# Designing a minibinder for the glycine cleavage system H protein

How do you grip a surface where carboxylates lie among small hydrophobic side chains? This site on the bacterial glycine cleavage system H protein poses that problem: covering its nonpolar patches risks stripping water from the charges beside them. All structures and outcomes here are computed, and none is a laboratory measurement.

Target: MSYPDDRKYTDTHEWVIFDPEEATIGITDYAAHQLGELVYLELPDVGDRIEAGSECGVVESVKAANDVIAPISGEVTEINIAAVEEPKKVNDDPHGSGWLIKIKPDKPEQMRDLNNAAAYEELLGEE

Starting binder: SYEDKLEIFKVGGKMKAKHRKLAKKGELTEEKASEIMKEFLENTKEFDINFVFESLKEAVKILVDHFKKNGIPKKYSEEVLKVFEKQKKLYLN

Modelled complex:
């Protein structure tokens, strides 16, 4: 039961902490572990619009490149520059200081489609 | 060394991102792919050339796999592979 209750989770291993003025998005520790040490992050620009269910970034390890799928729609207000400069920060604290993107959400009802921590943990038990 | 390997992989990540951006726009050409790979080689010229090319080979595999997963037309994978083979011939011949 290592998954925080203060956020929702996608089936593709992203998390979102919702706030009407600023939602924060990252990848789960499961995703970070499966990828191994990250070496590069491709994130959107501030001011870009992202759409729920579509790619909004790419995370790369020496082994693989995986898309980051936007959990909810909105306009990007901040990217984690520290993580861009040192992607290992995402591996070290994926649920905290290893966040990726902050957005101004514009369709808050989309949170209803996402998993709580218990549902996400059940999903991981399926492999 | 491990630190050298990580540095080369970071430069490789940037190289892959440039190819992805152009491919998504439908603008990736052999000429642009060649420019991007030459930039990678210039930025890694301080390291052992054989290790650089082994790392580049792995980066190209990752890029092509990502293109396939995302439905990027095969021609862009073919351009990247073609350019890689040309660069390998020039540097390891």
């Amino acid at each position: 039961m290592s998954y925080p209750d203060d956020r929702k989770y996608t089936d593709t291993h992203e998390w979102v902490i919702f706030d009407p003025e600023e939602a924060t998005i990252g990848i789960t520790d499961y995703a970070a572990h499966q990828l191994g040490e990250l070496v590069y992050l491709e994130l959107p620009d501030v001011g870009d619009r992202i759409e729920a269910g579509s790619e909004c970034g790419v995370v790369e390890s020496v082994k693989a490149a995986n898309d980051v799928i936007a959990p909810i729609s909105g306009e990007v207000t901040e990217i984690n520059i520290a993580a861009v400069e040192e992607p290992k920060k995402v591996n070290d604290d994926p649920h905290g200081s290893g966040w990726l993107i902050k957005i101004k959400p514009d369709k808050p009802e989309q949170m209803r489609d996402l998993n709580n921590a218990a549902a996400y943990e059940e999903l991981l038990g399926e492999e | 060394s491990y630190e050298d390997k990580l540095e080369i992989f970071k430069v490789g990540g940037k190289m892959k991102a440039k190819h992805r951006k152009l491919a998504k726009k439908g603008e990736l050409t052999e000429e642009k792919a060649s420019e991007i790979m030459k930039e990678f080689l210039e930025n890694t010229k301080e390291f052992d050339i054989n290790f650089v090319f082994e790392s580049l080979k792995e980066a190209v595999k990752i890029l092509v796999d990502h293109f396939k997963k995302n439905g990027i037309p095969k021609k862009y994978s073919e351009e990247v592979l073609k350019v890689f083979e040309k660069q390998k011939k020039l540097y390891l011949n």

Each variant makes one substitution in the parent, meaning the best design so far.

## 1. H66F

H66F is expected to reduce affinity. The binder's H66, in helix 3, rests on target A65 and hydrogen-bonds to D67. Phenylalanine cannot make that bond, which may matter in this parent, and the variant has no reliable pose.

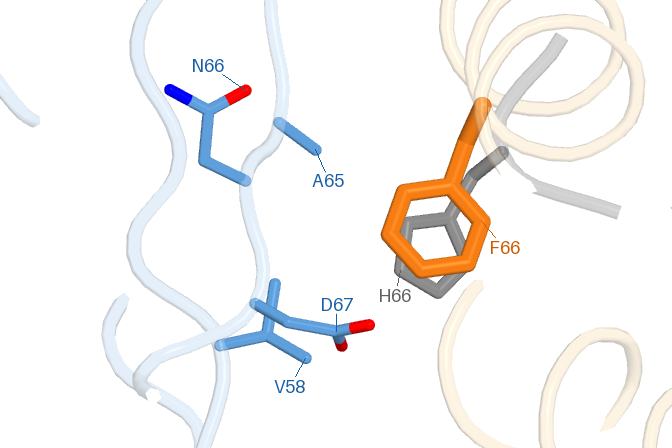
H66F near target V58, A65, N66 and D67, with the old side chain gray, the new one orange and target residues blue. These views use one predicted model apiece and draw its polar contacts as dashes; the text follows the consensus of the predictions, so the two can differ.

## 2. Y2D

Predicted affinity falls with Y2D. At the start of helix 1, the binder's tyrosine hydrogen-bonds to target E37. Aspartate is shorter and would likely repel that carboxylate, though the resulting pose is too uncertain to tell.

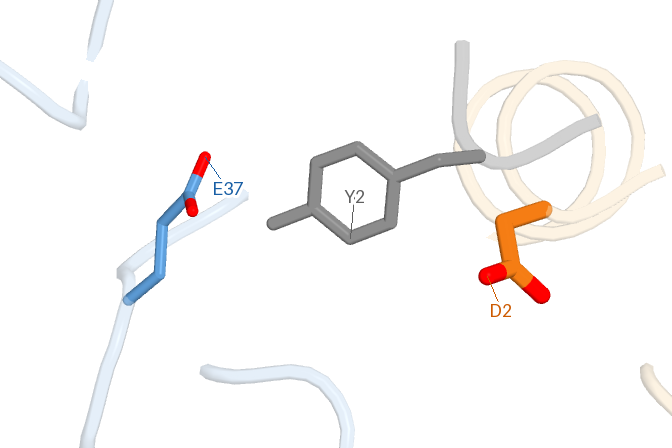
Y2D beside target E37.

## 3. R20Q

R20Q is expected to reduce affinity sharply. The binder's R20 reaches from helix 1 to form salt bridges with target E42 and E60 while lying against V58. Glutamine has neither the charge nor the reach, a plausible reason why no convincing complex emerges.

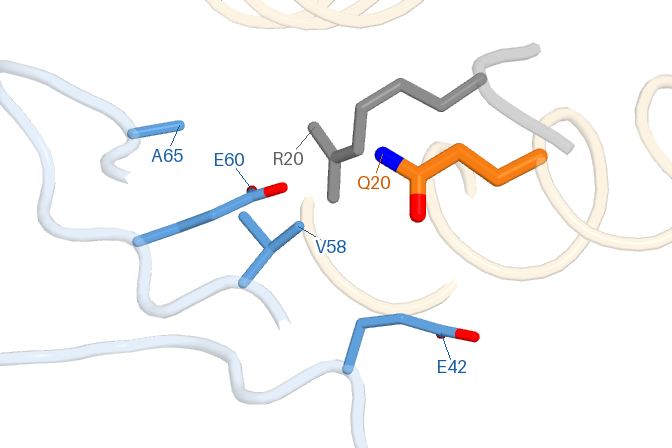
R20Q with target E42, V58, E60 and A65.

## 4. L6M

L6M leaves expected affinity about the same. In binder helix 1, leucine only grazes target E37 and V39, while the more flexible methionine settles against them. The extra contact brings no clear benefit, so leucine stays.

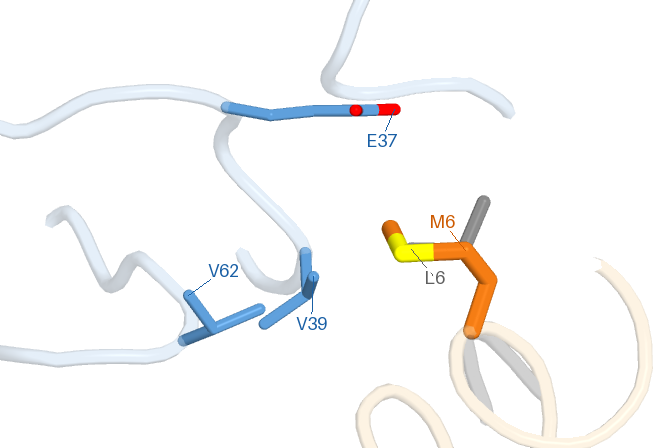
L6M with target E37, V39 and V62.

## 5. Y2Q

With Y2Q, affinity is expected to drop. Glutamine could in principle replace the hydrogen bond to target E37, yet the binder's placement becomes uncertain. Since a neutral replacement suffers as well as an acidic one, tyrosine's length or rigid ring may be what counts.

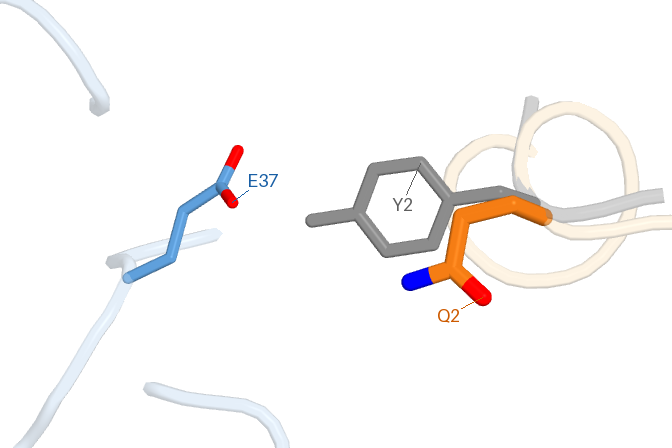
Y2Q, overlaid on the parent's pose, beside target E37.

## 6. F9N

F9N is expected to weaken binding. The binder's F9, in helix 1, covers target V39 and V62. A small polar amide is probably a poor partner for these valines, and the variant lacks a dependable pose.

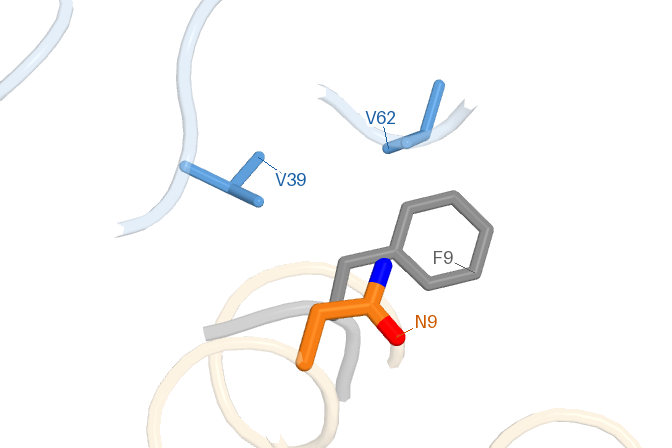
F9N facing target V39 and V62.

## 7. I62F

I62F lowers predicted affinity. From helix 3, the binder's isoleucine fits against target K63, A64 and A65. Phenylalanine is also hydrophobic, but its ring may be too bulky here; no trustworthy pose is available to check.

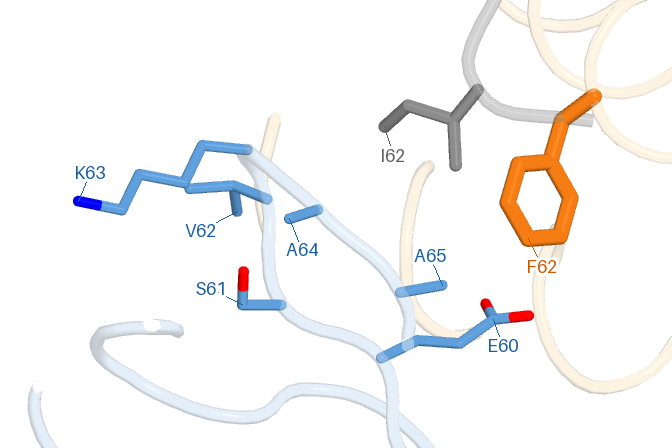
I62F along target residues E60 through A65.

## 8. R20M

A large loss of affinity is expected from R20M. Methionine could mimic arginine's nonpolar stem against target V58, but offers no charge to E42 and E60. The pose is again unresolved, consistent with a need for the salt bridges.

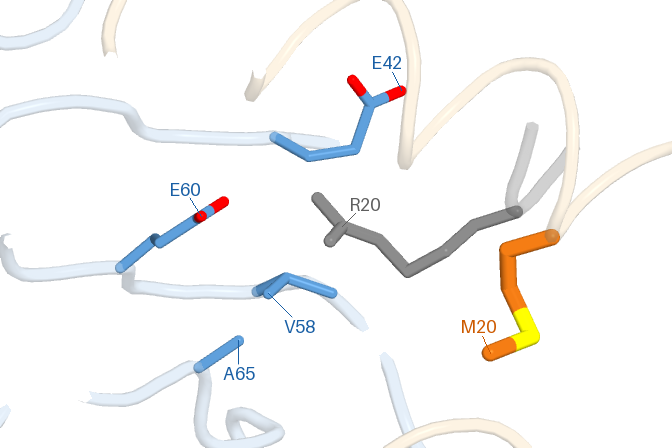
R20M with target E42, V58, E60 and A65.

## 9. A17R

A17R is expected to reduce affinity greatly. The binder's A17, in helix 1, sits against target Y40 and E42. Arginine looks like a natural partner for E42, but yields no credible pose. It may be too long, or crowd the binder's own R20 a turn away.

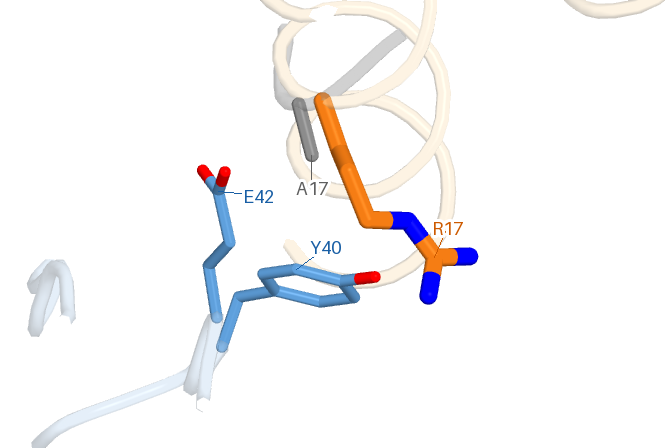
A17R, overlaid on the parent's pose, near target Y40 and E42.

## 10. A17E

A17E is expected to enhance affinity, and this variant becomes the parent. Glutamate keeps alanine's packing against target Y40 and E42 and adds a hydrogen bond to Y40. That bond may outweigh the cost of approaching the negative charge of E42, which the binder's R20 could help offset.

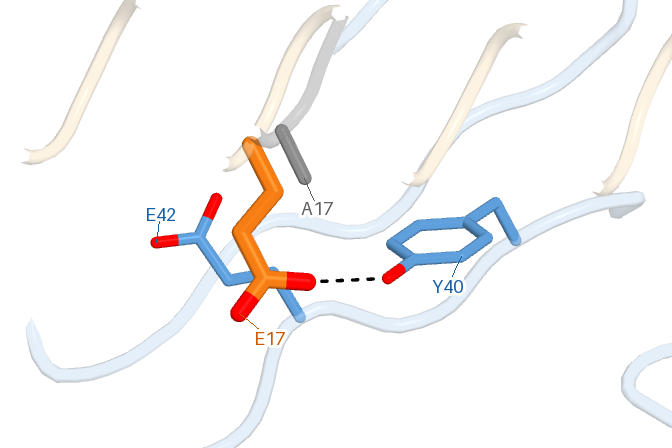
A17E with target Y40 and E42.

## 11. K16N

Expected affinity rises substantially with K16N, which is carried forward alongside A17E. In binder helix 1, lysine's packing and salt bridge with target E60 give way to a hydrogen bond from asparagine. Elsewhere, binder L6 now meets target E37, and binder I62 meets E60. The shorter side chain may let the helices seat more closely, more than repaying the lost ion pair.

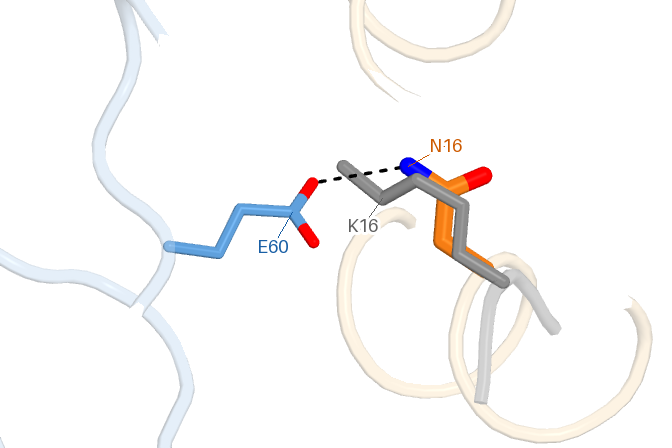
K16N beside target E60.

## 12. I62Y

I62Y is expected to reduce affinity severely. Tyrosine hydrogen-bonds to the backbone of target V62 and K63 and packs along V62 to A65, but drops isoleucine's contact with E60. Binder K5 and L6 pick up target V62 and V39, respectively, while binder N16 loses its hydrogen bond to E60 and H66 leaves A65. As with phenylalanine, bulk is a likely culprit, here apparently shifting the binder.

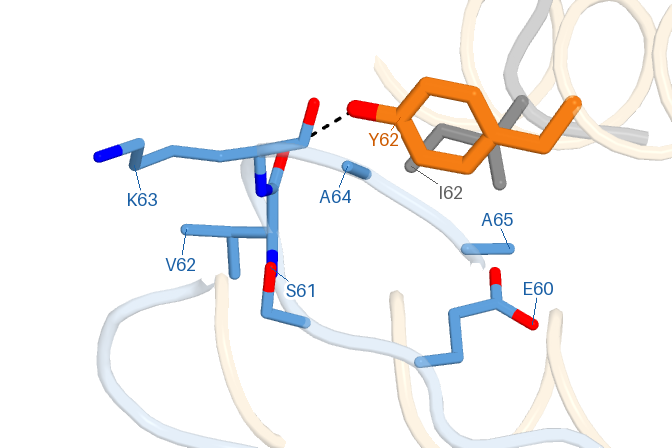
I62Y along target residues E60 through A65.

## 13. N70K

N70K is expected to enhance affinity and joins the parent. Asparagine in binder helix 3 hydrogen-bonds to target D67; lysine packs against D67 and forms salt bridges with both it and E55. Binder H66 also gains contact with target V58. A long, positive side chain seems well matched to these acids.

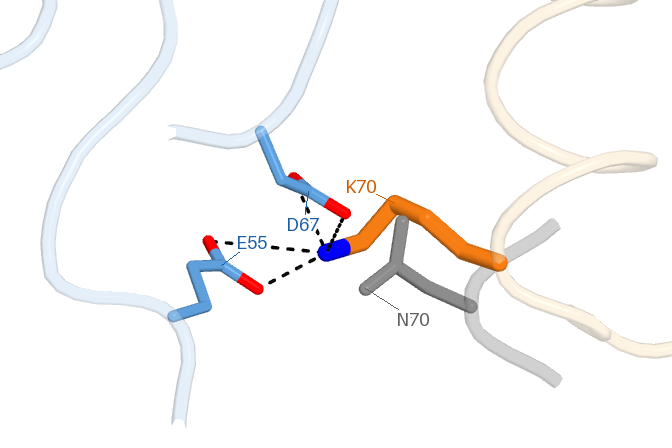
N70K with target E55 and D67.

## 14. H66F

On the current parent, H66F is expected to make little difference to affinity, and histidine stays. Phenylalanine gives up the hydrogen bond to target D67, keeps the packing on V58 and A65, and adds contact with N66 and D67. This substitution was costly in variant 1; perhaps the improved interface, with binder K70 holding D67, now depends less on histidine.

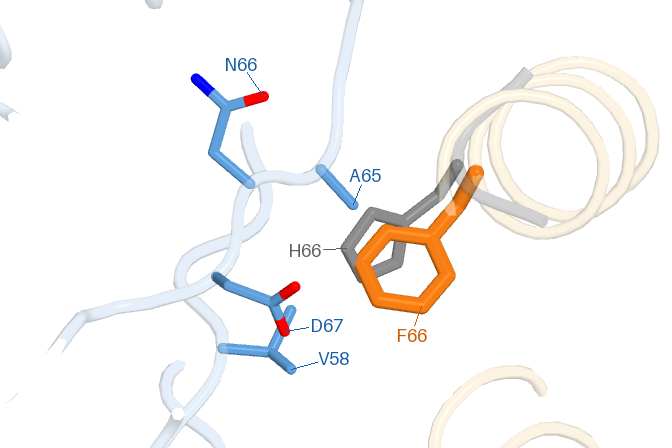
H66F with target V58, A65, N66 and D67.

## 15. E58Q

Predicted affinity is essentially unchanged by E58Q, which is not kept. The glutamate in binder helix 3 has no persistent target contact, whereas glutamine hydrogen-bonds to the backbone of target V62. That bond may merely replace one to water.

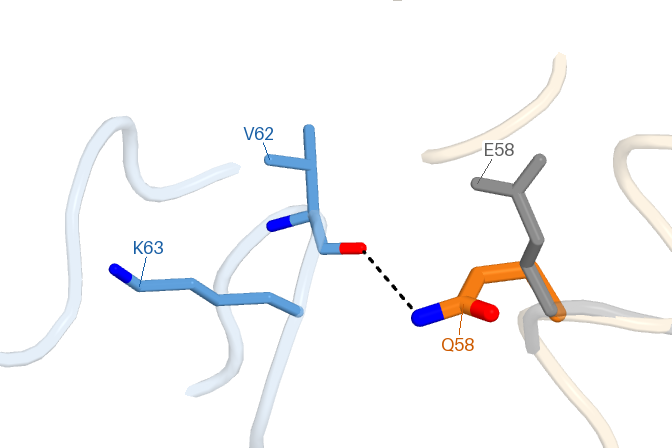
E58Q near target V62 and K63.

## 16. R20M

Repeated on the current parent, R20M is again expected to reduce affinity steeply. Methionine makes no lasting target contact, so the salt bridges to E42 and E60 and the packing on V58 all disappear. Binder N16 also stops packing against target E60. The improvements elsewhere evidently cannot cover for arginine.

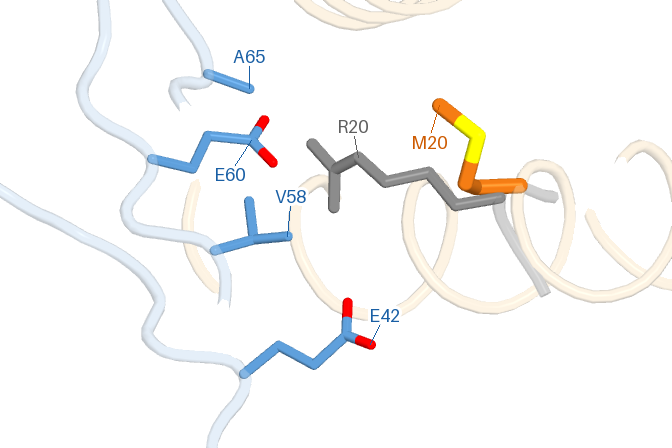
R20M with target E42, V58, E60 and A65.

## 17. E17Q

E17Q brings a large drop in expected affinity. Glutamine should relieve repulsion from target E42 and could still hydrogen-bond to Y40, yet the pose becomes unreliable. The contacts do not explain this. A carboxylate may accept the bond from Y40 better or steady binder R20, but alanine's adequacy shows that charge is not essential here.

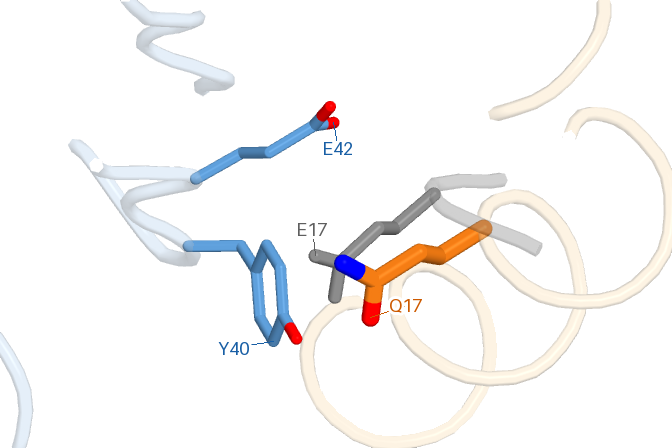
E17Q, overlaid on the parent's pose, near target Y40 and E42.

## What this target wants

The best design is variant 13, carrying K16N, A17E and N70K. Its interface is confidently modelled, and its expected affinity is far above that of the starting binder.

Final binder: SYEDKLEIFKVGGKMNEKHRKLAKKGELTEEKASEIMKEFLENTKEFDINFVFESLKEAVKILVDHFKKKGIPKKYSEEVLKVFEKQKKLYLN

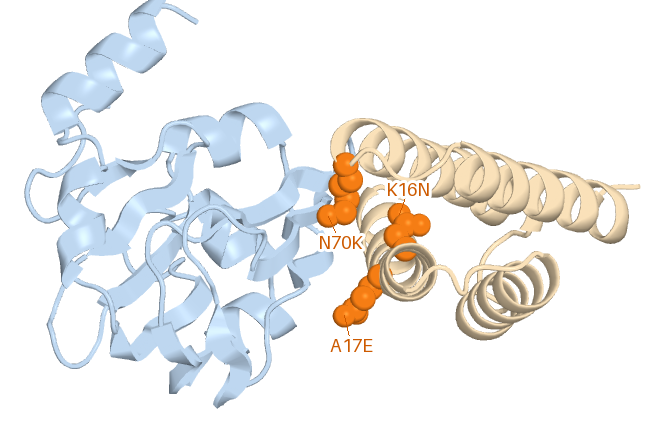
The final complex, with the target pale blue, the binder pale orange and the substituted side chains as orange spheres.

The predictions favor positive charge in particular places: binder R20 between target E42 and E60, and binder K70 between E55 and D67. Pairing charges indiscriminately is less successful. At binder position 16, a short amide suits target E60 better than lysine, and at position 17, glutamate beside target Y40 is preferred despite nearby E42.

They also favor keeping binder Y2 as a hydrogen-bond donor to target E37, F9 as hydrophobic cover for V39 and V62, and a compact, branched I62 against the target's V62 to A64 loop and A65. Binder positions 6 and 58 tolerate the conservative substitutions tried, as does 66 once the interface is improved.

The changes to avoid, by these predictions, are a neutral residue at binder position 20, an aromatic ring at 62, arginine or glutamine at 17, and smaller polar residues at 2 or 9. A new contact deserves attention only alongside what it displaces.